User: Which surface does this nanobody cover on its target, a phage-related protein from the Terrabacteria group?

Target: MRWTVLLSDEVRTWYVGLSPSGKAATDRIIERLATYGYMLRMPHSKPLGDGLHELRFVAEDVSRRITYVLDREHQAVTLTTFRKQRLNERAEILRARRAQSAHEKARAADKHEAMKKGRKKP

Starting nanobody: EVQLVESGGGVVQPGGSLRLSCAASGFTLEYYTMAWYRQAAGIERELIASIAPSGFINYVDSVKGRFTISRDNSENTMYLQMNSLRAEDTGLYYCARHLYWSPPALYWGQGTLVTVSS

The two are predicted to dock like this:
Amino acid sequence: MRWTVLLSDEVRTWYVGLSPSGKAATDRIIERLATYGYMLRMPHSKPLGDGLHELRFVAEDVSRRITYVLDREHQAVTLTTFRKQRLNERAEILRARRAQSAHEKARAADKHEAMKKGRKKP
Amino acid sequence: EVQLVESGGGVVQPGGSLRLSCAASGFTLEYYTMAWYRQAAGIERELIASIAPSGFINYVDSVKGRFTISRDNSENTMYLQMNSLRAEDTGLYYCARHLYWSPPALYWGQGTLVTVSS
Repeated sequence: MRWTVLLSDEVRTWYVGLSPSGKAATDRIIERLATYGYMLRMPHSKPLGDGLHELRFVAEDVSRRITYVLDREHQAVTLTTFRKQRLNERAEILRARRAQSAHEKARAADKHEAMKKGRKKP
Repeated sequence: EVQLVESGGGVVQPGGSLRLSCAASGFTLEYYTMAWYRQAAGIERELIASIAPSGFINYVDSVKGRFTISRDNSENTMYLQMNSLRAEDTGLYYCARHLYWSPPALYWGQGTLVTVSS
């Protein structure tokens, strides 16, 4: 079964600014993620621990990373994107873990809010 | 109950500065993409700035370099520092909470009015 790839605001904003060839390269890696899900491995994806992953590819002649998590119900939720540079990986992984934590907490909070509104349906 | 309360609007001369605040209650602001929108008379609300949990910040071109979005997570408050104000910046300013993965499903504040006039 195919995975649904959901783009965060950050990834979507970056994507819409790409050249046509940059979009094509990104579409190809996103299609691989949608096809393989948790089966996607190096050289296209690297696990970063604690359920965090990164897509690895070249777009617009730079090494690009997109971080993501695999949620239940066959959803791959993208979080952050960055150009791989010398010495920037540690800071970018920390940034991605903040996004991961926030995603998990916001999802729990949204679920709780929906339950309250369902009980008090006007 | 989710609430957003904007403050800091007022009347200012061209070239002046204002700092808007958005106090959030009923949720943890840090976990969501938060945004500022503005609405001039007779125009739809437009997104002008957003800040994501990752720290990613986006601005529309018309405010880039003049406006700065920020947040203070310990105060559960978002800010918009507006410098070099122009008459075209006049309008009602709203803070909003976005959904992370889809078109904004929005909680809105009531807005704070900014008037830039000579």

Reply: It covers a largely helical surface, including an acidic patch at target Asp9 and Glu10 and a long, charged stretch from target Arg95 to Lys117. Numbering is sequential along each chain, with no antibody scheme. Every structure and effect described here comes from computational prediction rather than measurement.

User: What do the binder mutations p.Ser54Asn, p.Phe56Arg and p.Tyr100His do together?

Reply: In CDR2, Ser54 hydrogen-bonds to target Glu10, Arg95 and Arg98, and Phe56 rests against target Glu10 and Thr13. In CDR3, Tyr100 meets target Ser8 and Leu79. The variant is predicted to impair binding greatly, so the starting design remains the parent. No reliable pose emerges, and the three effects cannot be separated.

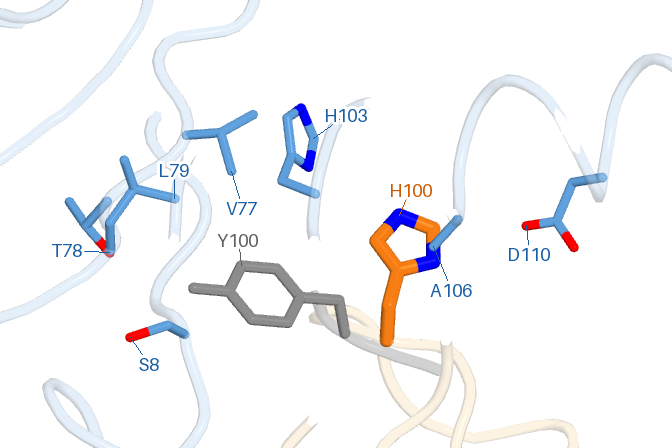
The p.Tyr100His site with target Ser8, Leu79 and His103, showing the old side chain in gray, the new in orange and the target in blue. Dashes in these pictures mark polar contacts in a single prediction; the description keeps to bonds found in a majority of the models.

User: What about p.Phe56Trp with p.Asn58Lys?

Reply: Phe56 lies against target Glu10 and Thr13, while its CDR2 neighbor Asn58 only grazes that threonine. A large improvement in binding is predicted, making this the parent. Trp56 also reaches target Asp9, and Lys58 settles against target Thr13. Broader packing may outweigh the hydrogen bonds lost at binder Thr33 and Ser54, though neither mutation is tested alone.

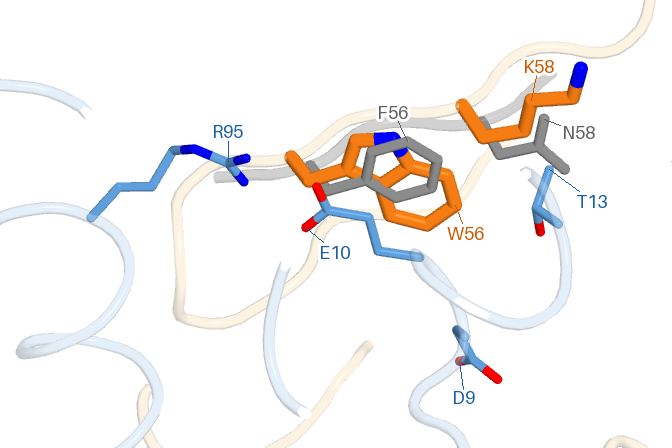
Mutations p.Phe56Trp and p.Asn58Lys with target Asp9, Glu10 and Thr13.

User: And p.Leu99Ala?

Reply: Leu99, in CDR3, has no lasting contact with the target. The mutation is predicted to improve binding and is carried forward. Ala99 makes no steady contact either, but the pose shifts: binder Lys58 trades target Thr13 for a salt bridge to Asp9, and binder Tyr100 leaves target Val77 and gains Ala106 and Arg107. The smaller side chain may let the loop settle differently.

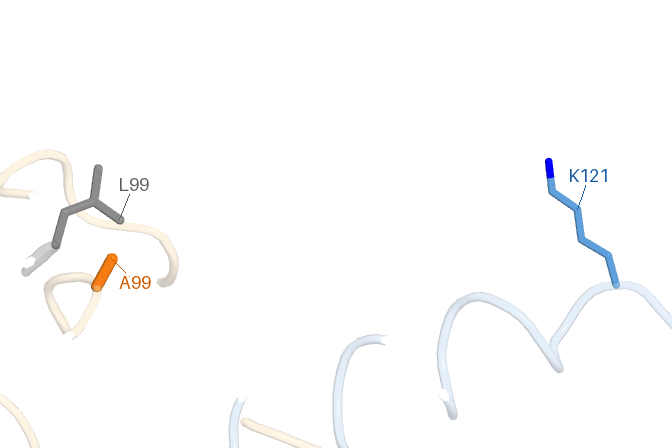
Mutation p.Leu99Ala with target Lys121.

User: How does p.Tyr32His fare?

Reply: Tyr32 in CDR1 lies against target Ala106 and Asp110, hydrogen-bonding to the latter. Histidine is predicted to impair binding. It retains only target Ala106, probably being too short to reach the carboxylate, and binder Tyr31 and Tyr107 also lose contacts.

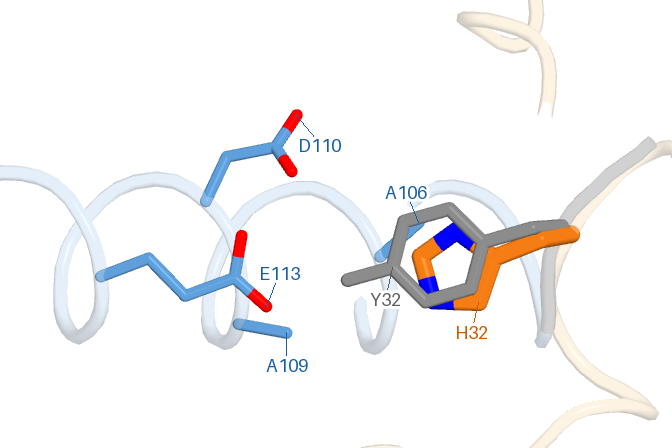
Mutation p.Tyr32His with target Ala106 and Asp110.

User: What happens with p.Tyr107Asp?

Reply: Tyr107, at the end of CDR3, hydrogen-bonds to target Lys117. Predicted binding is severely impaired. Asp107 finds no stable partner, and binder Arg97 loses its salt bridge to target Asp110. A short, acidic side chain may be unwelcome near target Asp110 and Glu113.

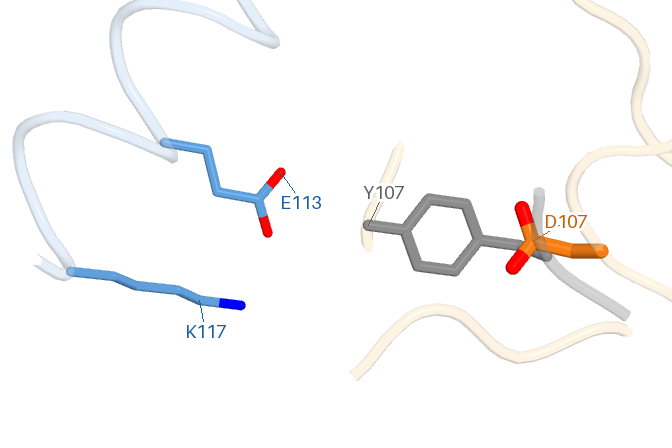
Mutation p.Tyr107Asp with target Glu113 and Lys117.

User: And p.Ser54Asn by itself?

Reply: In this parent, Ser54 makes a backbone hydrogen bond with target Arg98. The mutation is predicted to impair binding greatly, leaving no dependable pose. The site may have room only for a very small side chain.

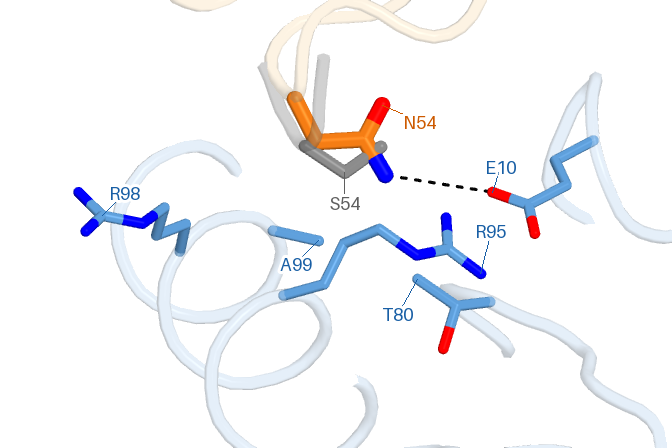
Mutation p.Ser54Asn with target Glu10, Arg95 and Arg98.

User: What do p.Glu30Arg, p.Tyr31Trp and p.Ser50Asp do?

Reply: In CDR1, Glu30 brushes target Ala102, and Tyr31 covers target Ala102, Lys105 and Ala106. Ser50 in CDR2 just reaches target Asp9. Together they are predicted to impair binding. Trp31 loses target Ala106, Arg30 sits near target Lys105, and Asp50 sits near target Asp9. Repulsion between like charges is a plausible cause, although no mutation is isolated.

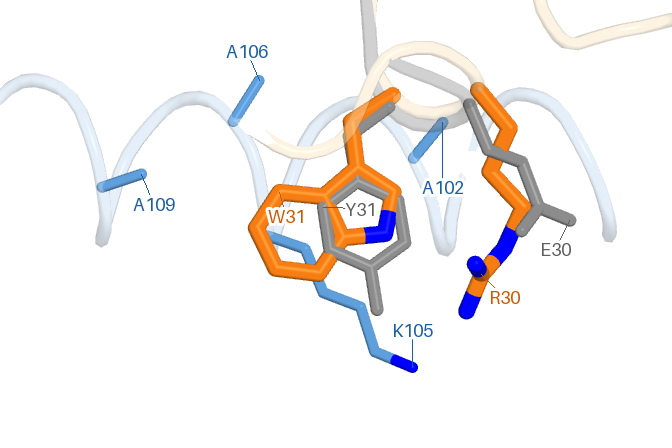
Mutations p.Tyr31Trp and p.Glu30Arg with target Ala102, Lys105 and Ala106.

User: How about p.Ser54Asp, p.Trp56Tyr and p.Trp101Tyr?

Reply: Ser54 has its backbone bond with target Arg98, Trp56 spans target Asp9, Glu10 and Thr13, and Trp101 in CDR3 leans on target Leu6. The prediction is a large impairment of binding, with no trustworthy pose to inspect. Given the asparagine result, replacing Ser54 is a suspect.

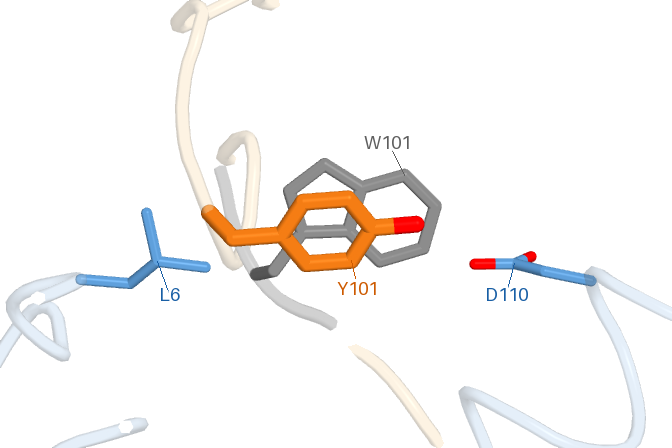
Mutation p.Trp101Tyr with target Leu6 and Asp110.

User: What about p.Thr33Asn, p.Tyr100His and p.Trp101Tyr?

Reply: Thr33 in CDR1 has no steady contact, Tyr100 touches target His103, Ala106, Arg107 and Asp110, and Trp101 meets target Leu6. This variant is predicted to improve binding and becomes the parent. Asn33 stays unengaged, His100 keeps target His103 and Ala106, and Tyr101 reaches target Leu6, Val77 and His103. The smaller rings may fit this partly hydrophobic patch better, but the credit belongs to the set.

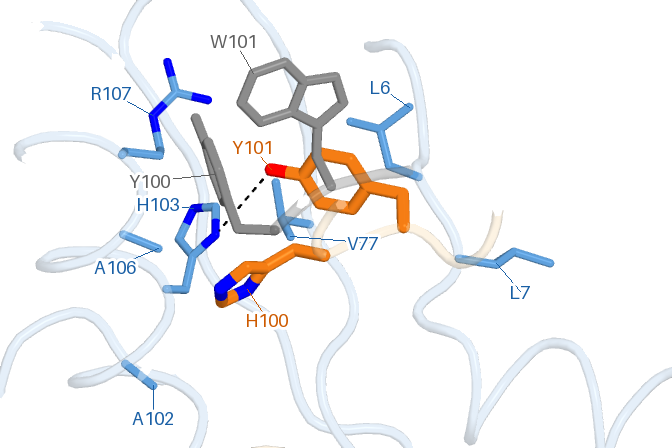
Mutations p.Trp101Tyr and p.Tyr100His with target Leu6, Val77, His103 and Ala106.

User: What does p.Arg97Gly do?

Reply: Arg97, at the base of CDR3, forms salt bridges with target Asp110 and Glu113. Glycine is predicted to impair binding. The bridges vanish, binder Tyr32 and His100 lose contacts with target Ala106, and binder His100 and Pro103 pick up target Asp9 and Arg12, respectively. Glycine's flexibility may loosen the loop, so the lost bridges need not be the cause.

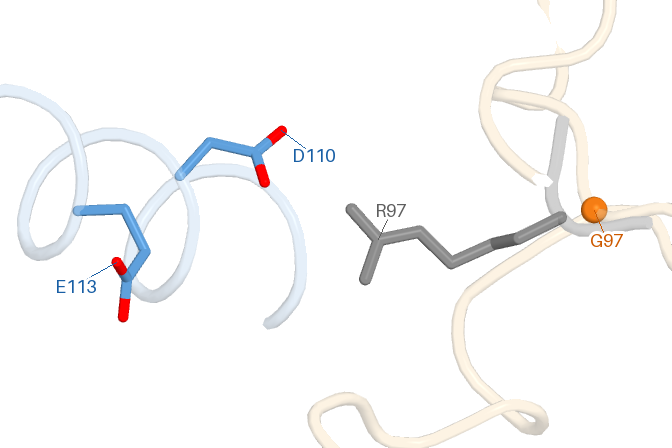
Mutation p.Arg97Gly with target Asp110 and Glu113.

User: And p.Trp56Phe with p.Lys58Arg?

Reply: Trp56 covers target Asp9, Glu10 and Thr13, while Lys58 pairs with target Asp9, touches Thr13 and lies near Arg12. Binding is predicted to be impaired. Arg58 keeps the salt bridge and adds a hydrogen bond to target Thr13, but Phe56 no longer reaches target Asp9. The smaller ring may be responsible, though arginine could contribute.

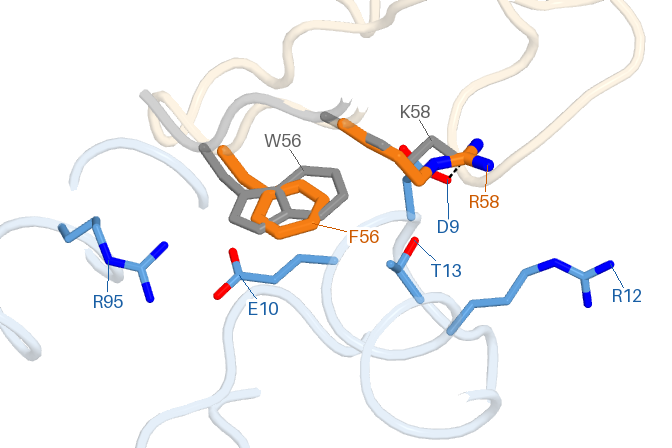
Mutations p.Trp56Phe and p.Lys58Arg with target Asp9, Glu10, Arg12 and Thr13.

User: How do p.Ser54Arg and p.Tyr107Pro fare?

Reply: Ser54 now hydrogen-bonds with target Arg95 and Arg98, and Tyr107 only skims target Glu113 and Lys117. The pair is predicted to impair binding severely, and the nanobody cannot be placed with confidence. Arginine might crowd and repel the target's arginines, while proline might distort CDR3.

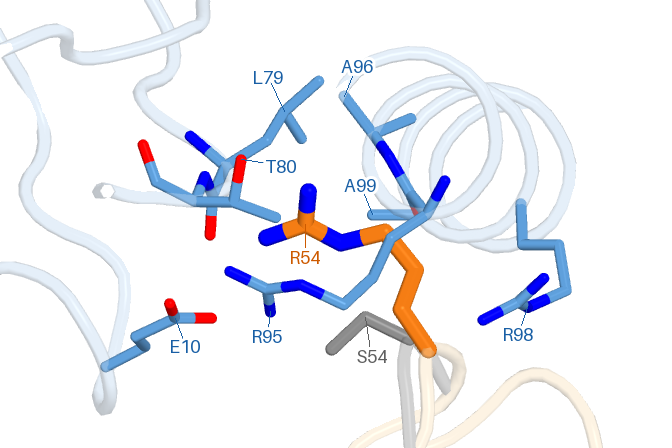
Mutation p.Ser54Arg, overlaid on the parent's pose, with target Glu10, Arg95 and Arg98.

User: What happens with p.Arg97Asn?

Reply: Arg97 bridges to target Asp110 and Glu113. Predicted binding is essentially unchanged, and the parent stays. The bridges disappear and the surrounding contacts rearrange just as with glycine, so contacts do not explain the difference between the two. The salt bridges appear dispensable.

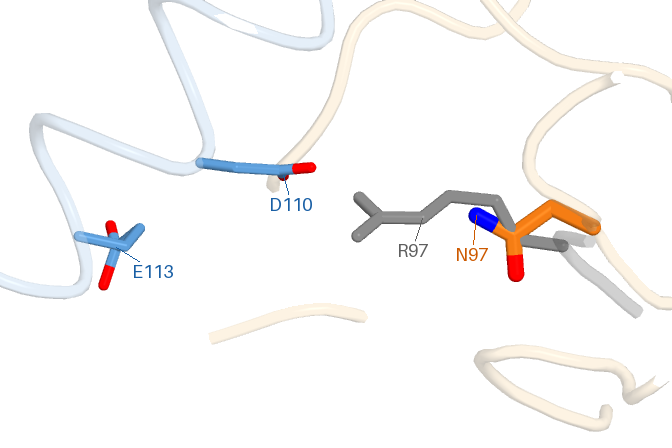
Mutation p.Arg97Asn with target Asp110 and Glu113.

User: And p.Trp56Asn?

Reply: Trp56 lies across target Asp9, Glu10 and Thr13. Asparagine is predicted to impair binding greatly, and no credible pose remains. A small amide probably cannot replace the broad face that the indole presents to this helix.

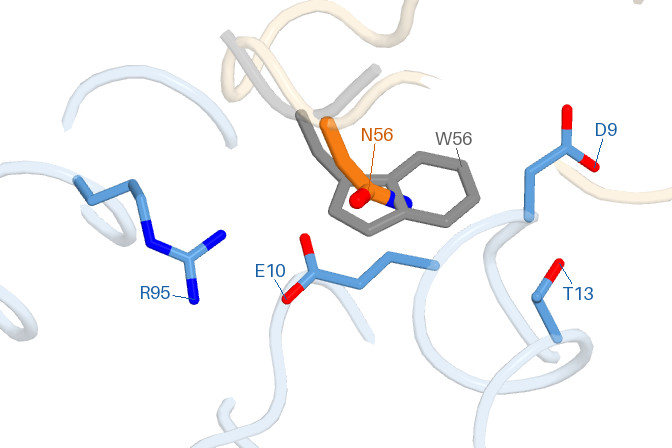
Mutation p.Trp56Asn with target Asp9, Glu10 and Thr13.

User: What about p.Ser54Tyr, p.Trp56Tyr and p.Ser102Tyr?

Reply: Ser54 engages target Arg95 and Arg98, Trp56 covers target Asp9, Glu10 and Thr13, and Ser102 in CDR3 hydrogen-bonds to target Arg12. A large impairment of binding is predicted. Tyr54 bonds to target Glu10 and presses against Thr80, Arg98 and Ala99. Tyr56 keeps only target Glu10, and Tyr102 meets target Arg12 and the Leu7 backbone. Binder Tyr31 and Tyr32 both lose contacts, suggesting that the added bulk displaces CDR1.

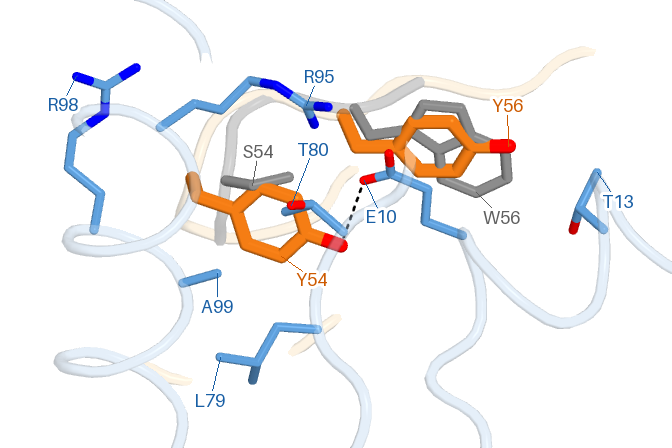
Mutations p.Ser54Tyr and p.Trp56Tyr with target Glu10, Thr80, Arg98 and Ala99.

User: What does p.Pro53Asp do?

Reply: Pro53 in CDR2 sits against target Ala102. The mutation is predicted to impair binding sharply, with no reliable pose. Burying a charge against a methyl group is probably costly, and the loop may also need proline's rigidity.

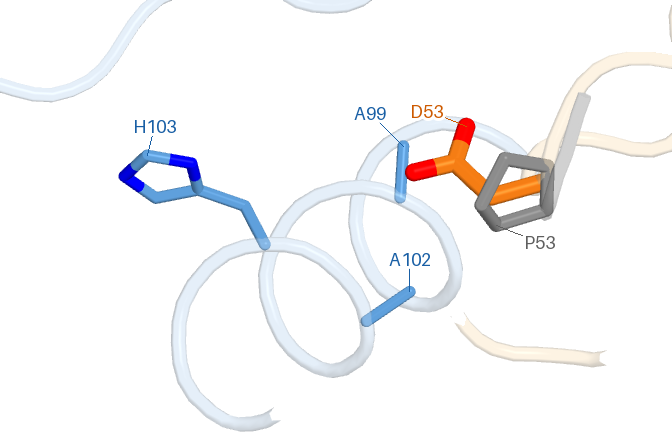
Mutation p.Pro53Asp with target Ala99, Ala102 and His103.

User: And p.Tyr101His?

Reply: Tyr101 touches target Leu6, Val77 and His103. Binding is predicted to stay about the same, so the parent is kept. His101 retains only target Leu6, which suggests that a ring against that leucine is enough.

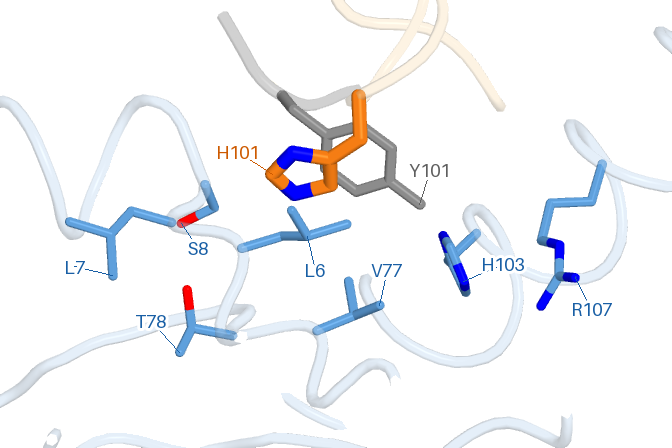
Mutation p.Tyr101His with target Leu6, Val77 and His103.

User: Which design comes out best overall?

Reply: It carries p.Thr33Asn, p.Phe56Trp, p.Asn58Lys, p.Leu99Ala, p.Tyr100His and p.Trp101Tyr. Together these are predicted to improve binding greatly over the start, with a confidently modelled interface.

Final nanobody: EVQLVESGGGVVQPGGSLRLSCAASGFTLEYYNMAWYRQAAGIERELIASIAPSGWIKYVDSVKGRFTISRDNSENTMYLQMNSLRAEDTGLYYCARHAHYSPPALYWGQGTLVTVSS

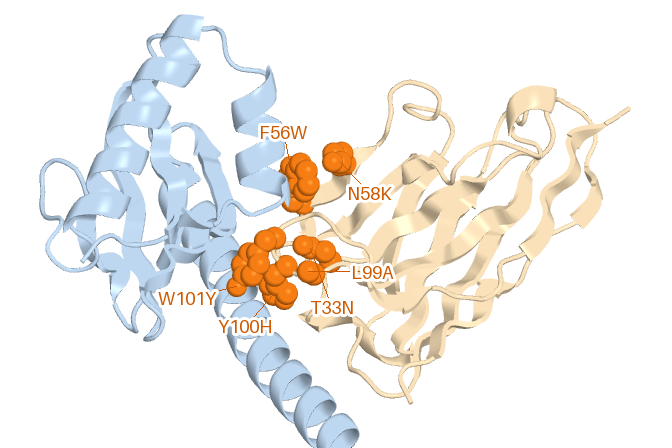
The final complex, with the target pale blue, the binder pale orange and side chains that differ from the start as orange spheres.

User: What does this target want from a binder?

Reply: The predictions are most demanding in CDR2. They favor Pro53 against target Ala102, a small Ser54 beside target Arg95 and Arg98, and a broad Trp56 over target Asp9, Glu10 and Thr13, accompanied by a positive Lys58 near that aspartate. In CDR1, they favor keeping Tyr31 and Tyr32 along the target helix, with the latter reaching target Asp110.

In CDR3, they favor a small residue at 99, modest rings at 100 and 101 facing target His103 and Leu6, and tyrosine over aspartate at 107. Position 97 accepts arginine or asparagine better than glycine. They argue against enlarging binder residue 54, shrinking 56, putting an acid at 53 or 107 and, more tentatively, placing like charges beside target Asp9 and Lys105.